Stepwise redesign of a helical binder against Mini-ribonuclease 3

The target was Mini-ribonuclease 3 from an unclassified member of the Lachnospiraceae.

Target sequence: MEESRLRTYSPQTLAFLGDAVYSMHIRDYVVRTANCAAHKLHSKTIRYVSAKAQAQAIDAMREQLTEEEEDIFRRGMNTKTANSAKNASLEDYHKATGFEALVGWLHLKGEDERIVELVEKAIEINGKI

Starting binder, the first working design: NDDEDEELMKELGDLTRKFERENSIILEGIRANGASRESRRQLRELFRDYRDRFVEIIEKMRS

Here is the predicted structure of the unmutated complex.
Amino acid sequence: MEESRLRTYSPQTLAFLGDAVYSMHIRDYVVRTANCAAHKLHSKTIRYVSAKAQAQAIDAMREQLTEEEEDIFRRGMNTKTANSAKNASLEDYHKATGFEALVGWLHLKGEDERIVELVEKAIEINGKI
Amino acid sequence: NDDEDEELMKELGDLTRKFERENSIILEGIRANGASRESRRQLRELFRDYRDRFVEIIEKMRS
Repeated sequence: MEESRLRTYSPQTLAFLGDAVYSMHIRDYVVRTANCAAHKLHSKTIRYVSAKAQAQAIDAMREQLTEEEEDIFRRGMNTKTANSAKNASLEDYHKATGFEALVGWLHLKGEDERIVELVEKAIEINGKI
Repeated sequence: NDDEDEELMKELGDLTRKFERENSIILEGIRANGASRESRRQLRELFRDYRDRFVEIIEKMRS
């Protein structure tokens, strides 16, 4: 995909993709580490995929982002949507949206190794099982 | 138009649910039998296919 075309994707679209991609990576971690049956994954993954957890993760790793990654994060964080997660602050919601937009953008670029790096950092920050 | 956009957004949601289900099936196999060269290949193919189909749907919406 052309880089210029990729830049025209809305932050909301990127975050939608990133939410799914990130959740799948976290599920893989939980399955491998906790030997958790697939139907029980929701309760085991919430500690990592909630808006609060994602906001904490991105806060702790933000200085490790490249300049381009920081830009995508900020664009996602600055989305116009006022809808927030039921139990999340507006700030946590915006940060989580930025983090998910970053993951979605990396996925579209095929930067799979970078996604794994960010996921590993997030797991360390939110606490290994 | 609005009808096409609504249909494409429905397709996006349907796509994501399909890939989440397929992801769960592969992960259950990993839990039961351990990770393997085959299961790693299946995960890579799943993520690549998800990306490709996601892009197809979005590009239809923007045309």

Every structure and every outcome below was computed by a structure prediction model, and none has been tested at the bench.

Step 1. The first mutations were F19Y + E28Q, both in the binder's first helix. Phe19 lay against the target's Met24, while Glu28 had no lasting contact with the target. The predicted outcome of F19Y + E28Q was a large loss of binding, and the working design stayed as it was. The model gave no reliable placement for the mutant, so there were no new contacts to read. Tyr19 would have brought a polar hydroxyl towards greasy Met24, which may have hurt, but the pair was not separated.

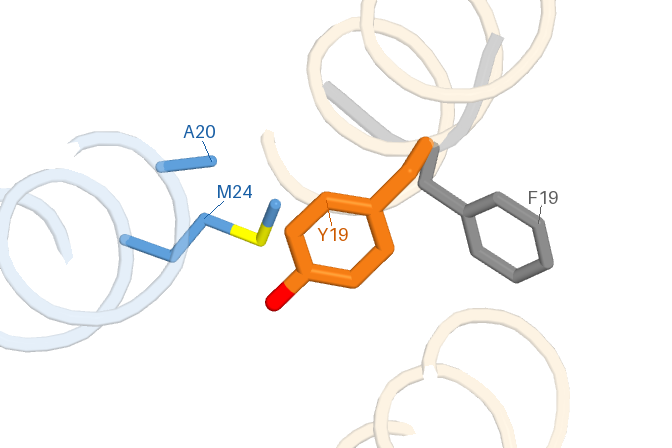
Close-up of F19Y laid onto the earlier design's pose, with the old side chain in gray, the new one in orange, and target residues Ala20 and Met24 in blue. Dashes in these pictures mark polar contacts in a single prediction; the text follows the consensus of the predictions, so the two can differ.

Step 2. I58L changed a single residue in the binder's second helix. Ile58 packed against Tyr9 and Thr13 of the target. The I58L mutant was predicted to bind the target far less avidly than the working design, which was kept. Again the model could not place the binder with confidence. Ile and Leu are equally greasy and equal in size, differing only in where they branch, so the contacts did not explain so large a drop.

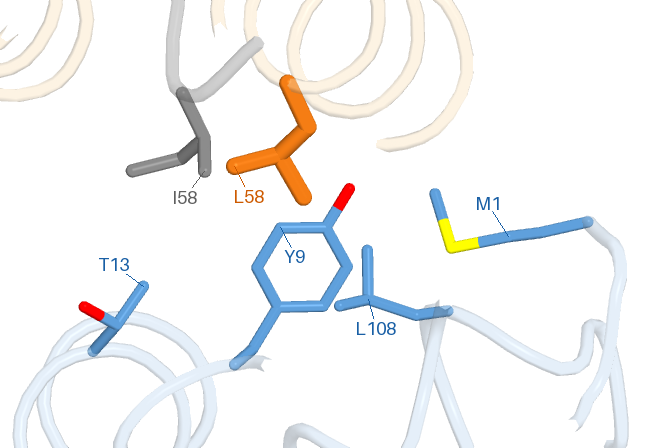
Close-up of I58L with target residues Met1, Tyr9, Thr13 and Leu108.

Step 3. Y50F + R51K + V55M altered three positions on the second helix. Tyr50 packed on the target's Leu17, Ala20 and Val21, Arg51 on His107 and Leu108, and Val55 on Met1. For the binder in complex with the target, the triple variant was predicted to be a strongly affinity-reducing change, and it was dropped. No dependable pose came back. Each swap was mild, keeping the ring at 50, the positive charge at 51 and a greasy side chain at 55, so the cause remained unclear and could not be pinned on one residue.

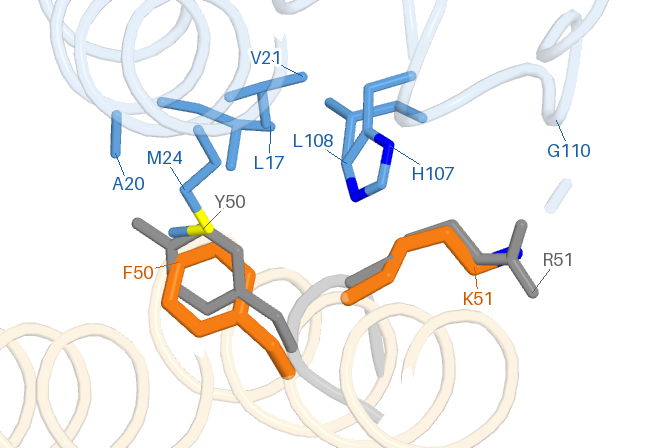
Close-up of R51K and Y50F laid onto the earlier design's pose, with target residues Leu17, Ala20, Val21, Met24, His107, Leu108 and Gly110.

Step 4. L43V + V55I + I58L also fell on the second helix. Leu43 only grazed the target's Asp28, Val55 sat on Met1, and Ile58 covered Tyr9 and Thr13. Per the model, L43V + V55I + I58L probably boosted affinity for the target, and the triple mutant became the working design. Ile55 now touched Leu108 as well as Met1, Leu58 held the same two residues as Ile58 had, and Val43 made no lasting contact. Elsewhere, the binder's Ile30 gained Arg32 and its Arg51 gained Gly110. The slightly larger Ile55 may have helped by covering more greasy surface, though the three were not tested apart. Leu58, which had fared badly alone, was evidently tolerated in this company.

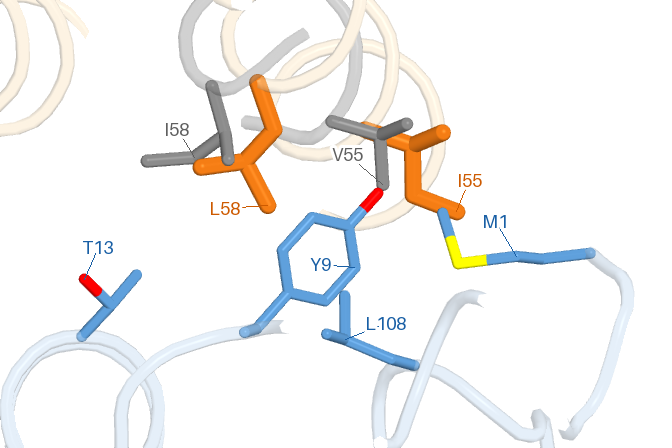
Close-up of V55I and I58L with target residues Met1, Tyr9, Thr13 and Leu108.

Step 5. E59W replaced an acidic residue near the end of the second helix. Glu59 formed a salt bridge with the target's Arg5 and a hydrogen bond to Tyr9. The predicted outcome of E59W was a loss of binding to the target, and the mutation was not kept. Trp59 packed on Met1 and Arg5 but had neither polar link, and the binder's Glu20 lost its contact with Met24. The bulk of Trp may have fitted poorly in a place that had held a smaller, charged side chain.

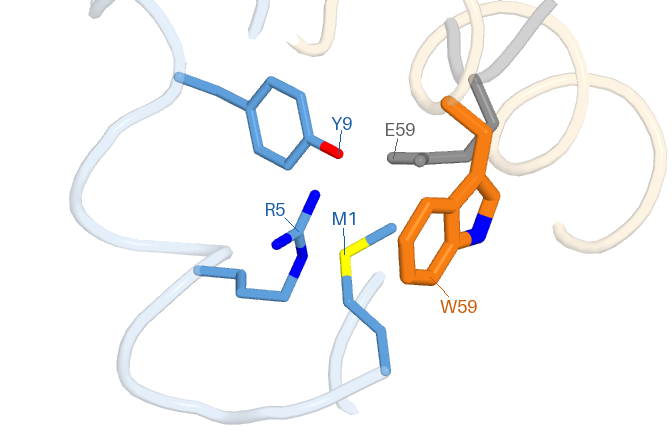
Close-up of E59W with target residues Met1, Arg5 and Tyr9.

Step 6. E20Q + F47Y touched both helices. Glu20 packed on the target's Met24. Phe47 packed on Met24, His25 and His107, and its backbone hydrogen-bonded to His107. The E20Q + F47Y mutant was expected to bind the target far less avidly than the working design, which carried on unchanged. The model found no trustworthy pose. One possible reason is the hydroxyl of Tyr47, a polar group added to a ring that had rested partly on greasy Met24, but E20Q was not ruled out.

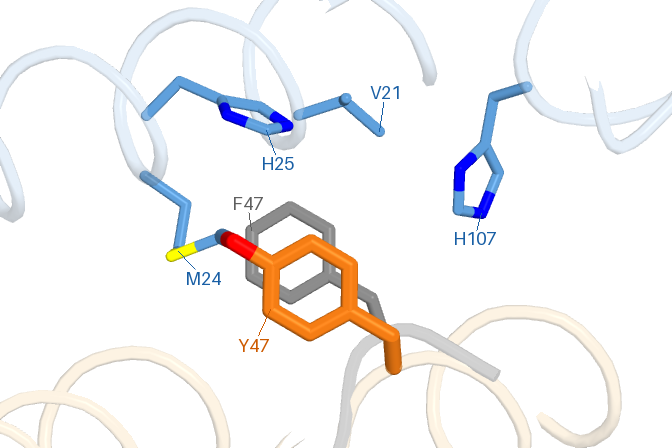
Close-up of F47Y with target residues Val21, Met24, His25 and His107.

Step 7. R31D + E59Y reversed a charge on the first helix and removed one on the second. Arg31 made only light contact with the target's Val31, Asn35, Cys36 and Ala37, while Glu59 held its salt bridge with Arg5 and its hydrogen bond to Tyr9. For the binder in complex with the target, R31D + E59Y was predicted to be a severely affinity-reducing change, and it was set aside. No confident arrangement emerged. Tyr59, like Trp59 before it, put a bulky ring where Glu had been, which may have contributed; the share due to Asp31 is unknown.

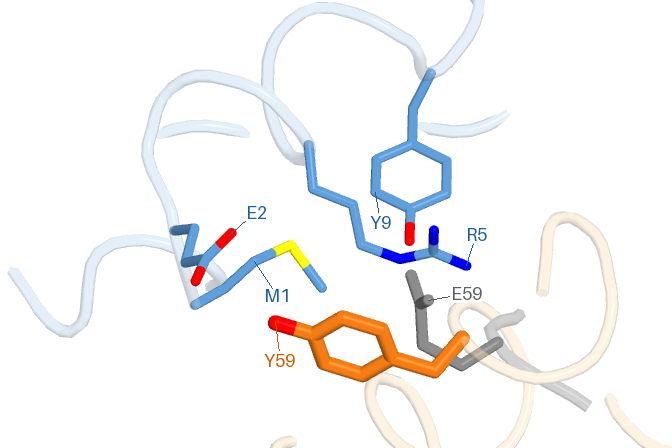
Close-up of E59Y with target residues Met1, Glu2, Arg5 and Tyr9.

Step 8. N23H was a single mutation in the middle of the first helix, where Asn23 packed on the target's Met24. Per the model, N23H probably raised affinity for the target, and His23 was carried forward. The new side chain kept Met24, added contact with Asp28 and formed a hydrogen bond to it. Away from the mutation, the binder's Arg51 gained a salt bridge with Asp112. The likely reason is that His, larger than Asn and still polar, could both cover Met24 and engage the acidic Asp28.

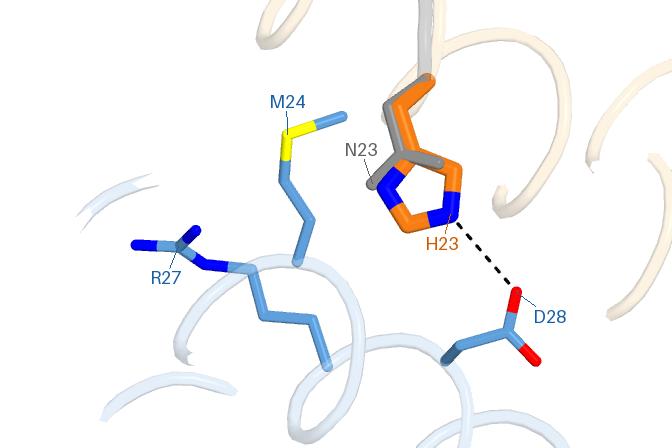
Close-up of N23H with target residues Met24, Arg27 and Asp28.

Step 9. S39T + F47L both lay on the second helix. Ser39 had no steady contact with the target, and Phe47 packed on Met24, His25 and His107. The predicted outcome of S39T + F47L was a gain in binding to the target, and the pair entered the working design. Thr39 hydrogen-bonded to Arg32 through both its backbone and its side chain. Leu47 kept Met24 and His107, with a backbone hydrogen bond to His107, but gave up His25. The binder's Phe19 now met Ala20 and Met24, and His23 reached Arg27, while Glu20 lost Met24 and Leu27 lost Arg27 and Asp28. The new bonds to Arg32 may account for some of the gain, though the two mutations were never separated.

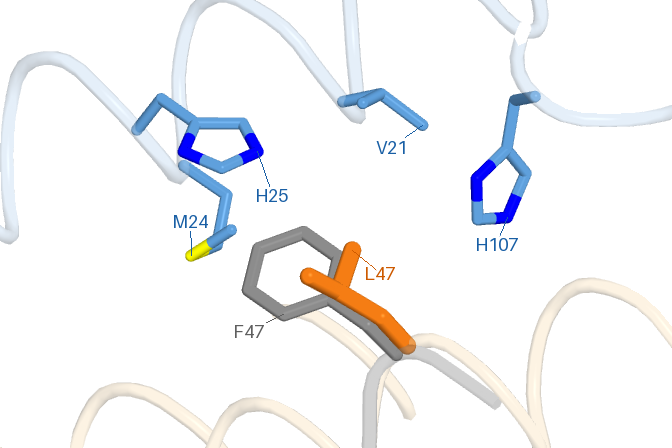
Close-up of F47L with target residues Val21, Met24, His25 and His107.

Step 10. H23V + E28V placed two greasy residues on the first helix. His23 packed on the target's Met24, Arg27 and Asp28 and hydrogen-bonded to Asp28; Glu28 just brushed Ala38. The H23V + E28V mutant was predicted to bind the target far less avidly than the working design, so it went no further. The model offered no reliable pose. Val23 cannot make a side-chain hydrogen bond to Asp28, a plausible cause, although E28V was changed at the same time.

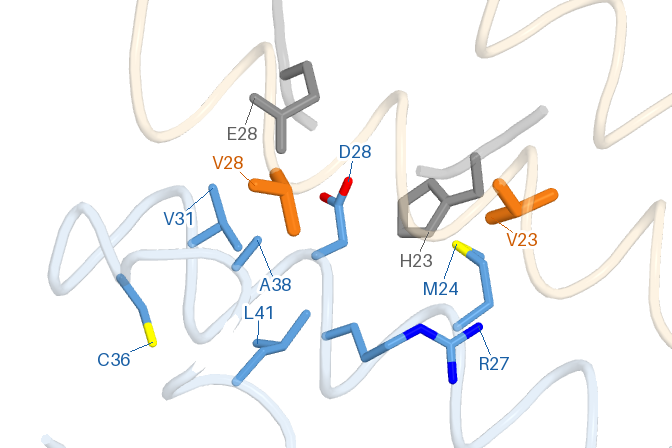
Close-up of H23V and E28V laid onto the earlier design's pose, with target residues Met24, Arg27, Asp28, Val31, Cys36, Ala38 and Leu41.

Step 11. H23K + L47N changed one residue on each helix. His23 had the contacts just described, and Leu47 packed on the target's Met24 and His107, with its backbone hydrogen-bonded to His107. For the binder in complex with the target, H23K + L47N was predicted to be a heavily affinity-reducing change, and the working design stood. The mutant was not placed with any confidence. Asn47 would have set a polar side chain against Met24 where a greasy one had been, which may be part of the reason; the effect of Lys23 could not be told apart.

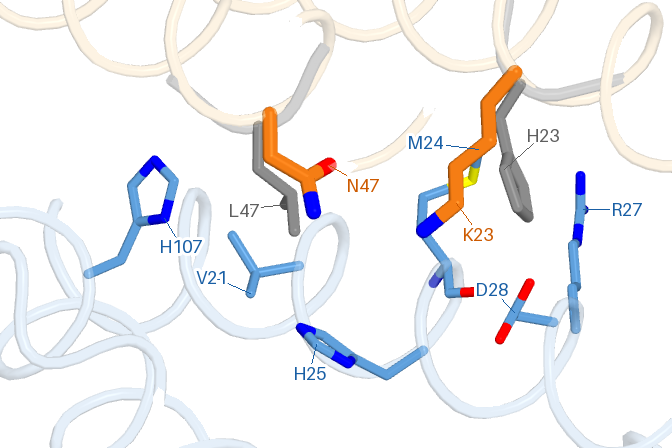
Close-up of H23K and L47N with target residues Val21, Met24, His25, Arg27, Asp28 and His107.

Step 12. Y50L removed an aromatic ring from the second helix. Tyr50 packed on the target's Leu17, Ala20 and Val21. Per the model, Y50L probably lowered affinity for the target, and Tyr50 was retained. Leu50 touched only Leu17. The binder's Phe19 lost Ala20 and Met24, and His23 lost Arg27, while smaller gains appeared from Leu12 to Phe16, Thr16 to Ala20 and Leu27 to Arg27. The simplest reading is that Leu was too small to cover the surface that Tyr had covered.

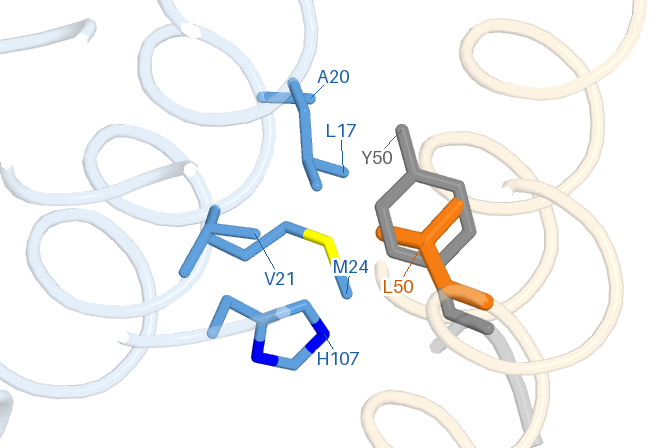
Close-up of Y50L with target residues Leu17, Ala20, Val21, Met24 and His107.

Step 13. H23L tested position 23 alone. His23 still packed on the target's Met24, Arg27 and Asp28 and hydrogen-bonded to Asp28. The predicted outcome of H23L was a large loss of binding to the target, and His23 stayed. No dependable pose was returned. With no other mutation present, the drop belonged to this change, and the likely reason is that Leu has no polar group to offer Asp28.

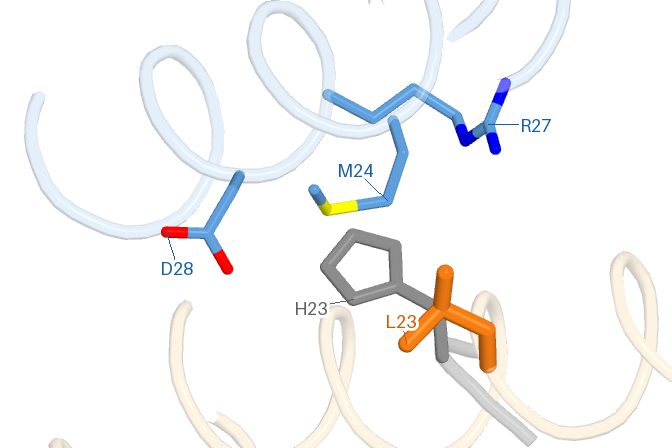
Close-up of H23L laid onto the earlier design's pose, with target residues Met24, Arg27 and Asp28.

Step 14. H23L + L47F combined the same change with a return to the original Phe at 47. His23 kept its contacts with Met24, Arg27 and Asp28, and Leu47 packed on the target's Met24 and His107, with its backbone hydrogen bond to His107. The H23L + L47F mutant was expected to bind the target far less avidly than the working design, and it was discarded. The model again failed to settle on a pose. Phe47 evidently did not make up for losing His23, in keeping with a need for a polar partner beside Asp28.

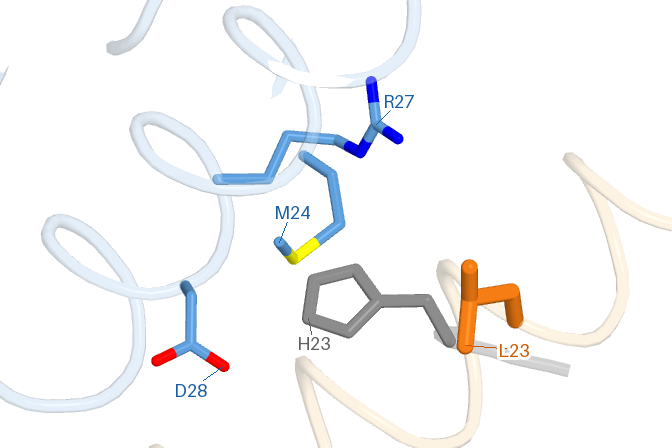
Close-up of H23L, from the variant that also carried L47F, laid onto the earlier design's pose, with target residues Met24, Arg27 and Asp28.

Step 15. R31M + E59Q removed two charges. Arg31 packed on the target's Val31, Ala37 and Ala38, and its side chain hydrogen-bonded to the backbone of Cys36; Glu59 held a salt bridge with Arg5. For the binder in complex with the target, R31M + E59Q was predicted to be an affinity-neutral change, and the working design was left alone. Met31 kept Val31 and Ala38, while Gln59 merely brushed Met1. The binder's Leu27 gained Arg27 as His23 lost it. The greasy contacts of Met31 may have offset the lost polar ones.

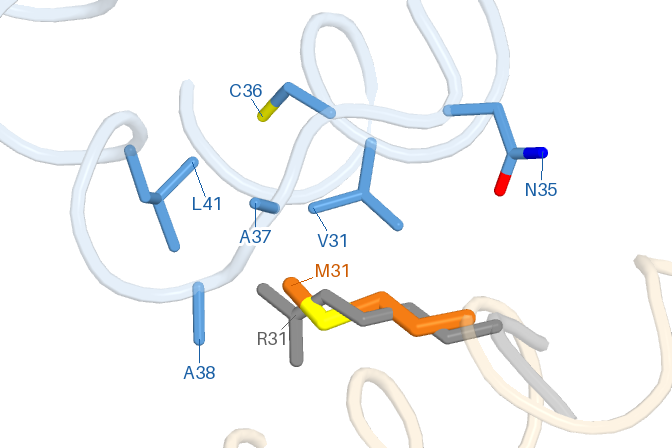
Close-up of R31M with target residues Val31, Asn35, Cys36, Ala37, Ala38 and Leu41.

Step 16. A35R + F54R + E59R introduced three positive charges. Ala35, in the loop between the helices, brushed the target's Arg32; Phe54 packed on Thr13, Phe16 and Leu17; Glu59 paired with Arg5. Per the model, A35R + F54R + E59R probably lowered affinity for the target by a wide margin, and none was kept. No credible pose resulted. Arg35 and Arg59 would have faced target arginines of like charge, and Arg54 would have put a charge among greasy residues; any of these could have done the damage.

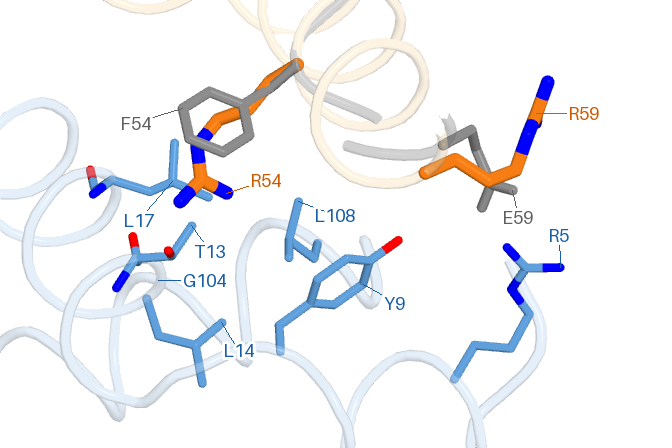
Close-up of F54R and E59R laid onto the earlier design's pose, with target residues Arg5, Tyr9, Thr13, Leu14, Leu17, Gly104 and Leu108.

Step 17. H23D + F54Q + R62V spanned both helices. His23 and Phe54 had the contacts already given, and Arg62 packed on the target's Tyr9. The predicted outcome of H23D + F54Q + R62V was a large loss of binding to the target, and the working design was unchanged. The binder could not be placed reliably. Asp23 would have sat near Asp28, where like charges repel, and Gln54 would have been polar in a greasy spot, but the three were not separated.

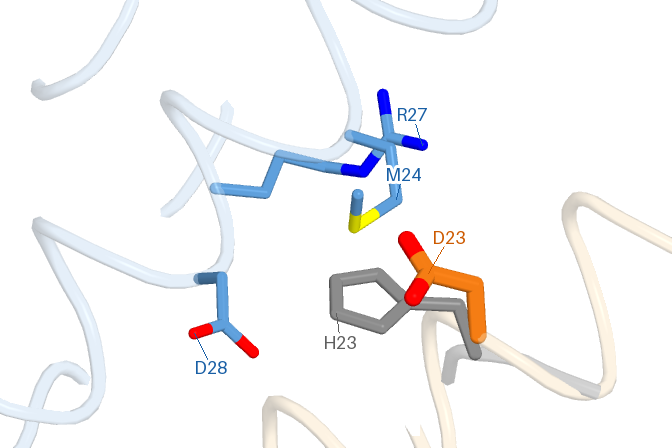
Close-up of H23D laid onto the earlier design's pose, with target residues Met24, Arg27 and Asp28.

Step 18. L58M returned to position 58, where Leu58 now packed on the target's Tyr9 and Leu108. The L58M mutant was predicted to bind the target just as the working design did, and Leu58 was kept. Met58 held Tyr9 and exchanged Leu108 for Thr13. The binder's Leu12 took up Phe16 as Thr16 let it go, and Thr39 lost its backbone hydrogen bond to Arg32. Met is about as greasy as Leu, which probably explains the small effect.

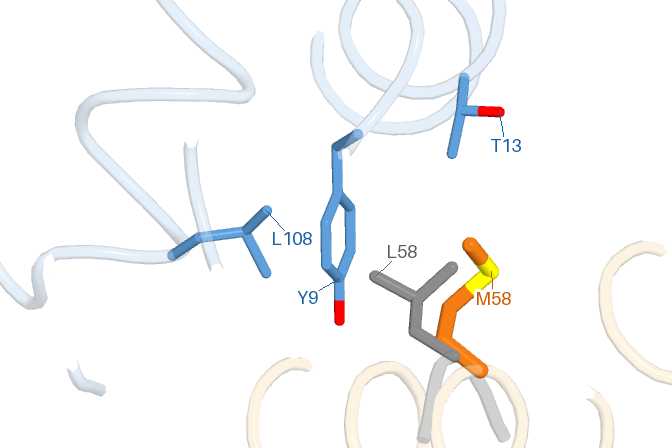
Close-up of L58M with target residues Tyr9, Thr13 and Leu108.

Step 19. L58V tried a smaller greasy residue at the same place, against the same Tyr9 and Leu108 contacts. For the binder in complex with the target, L58V was predicted to be an affinity-neutral change, and it was not adopted. Val58 touched only Tyr9. The binder's Leu12 gained Phe16 and Glu59 gained Met1, while Thr39 lost its backbone hydrogen bond to Arg32 and Arg51 lost Gly110. The gains may have balanced the losses.

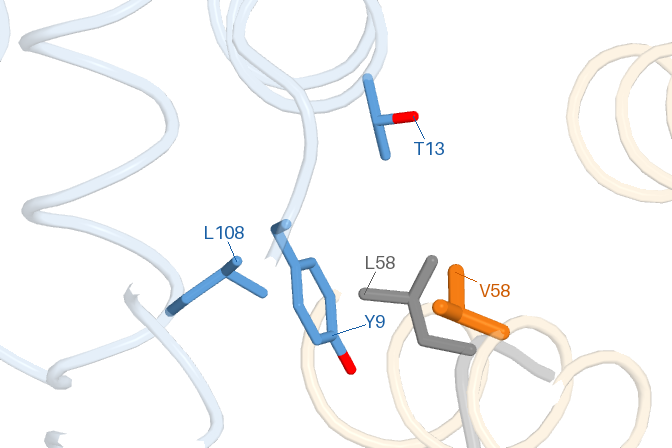
Close-up of L58V with target residues Tyr9, Thr13 and Leu108.

The best design overall was therefore the working design reached at step 9. It carried N23H, S39T, L43V, F47L, V55I and I58L, and was predicted to bind far better than the starting binder.

Final binder sequence: NDDEDEELMKELGDLTRKFEREHSIILEGIRANGASRETRRQVRELLRDYRDRFIEILEKMRS

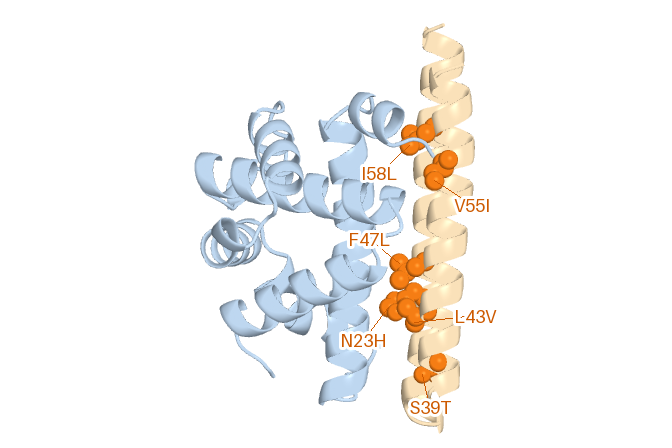
The whole final complex, with the target in pale blue, the binder in pale orange, and the side chains that differ from the start as orange spheres.

What this target wants from a binder, as far as the predictions show, is a greasy two-helix face with a few well-placed polar groups. Position 23 was the most telling. The model favored His, which covered Met24 and hydrogen-bonded to Asp28; Asn was weaker, Leu alone was far worse, and Val, Lys and Asp appeared only in combinations that failed. At position 50, Tyr covered Leu17, Ala20 and Val21 better than Leu did. Position 54 seemed to need a greasy ring against Thr13, Phe16 and Leu17, since Arg and Gln there came only with large losses, though always beside other mutations.

Position 47 accepted Phe or Leu near Met24 and His107, while Tyr and Asn belonged to failed pairs. Position 58 took Leu, Met or Val about equally well in the final setting, so a greasy side chain mattered more than its exact shape, even though the early failure of I58L remains unexplained. Ile55, against Met1 and Leu108, and Thr39, bonded to Arg32, came in with successful groups and are reasonable choices rather than proven ones.

Near Arg5, Glu59 offered a matching charge. Gln59 was tolerated alongside R31M, so the salt bridge may not be essential, but Trp was worse, and Tyr and Arg featured in failed combinations. The predictions favor keeping bulky rings away from position 59, avoiding added positive charge near Arg5 and Arg32, and keeping polar or charged side chains out of the greasy patch around Phe16 and Leu17.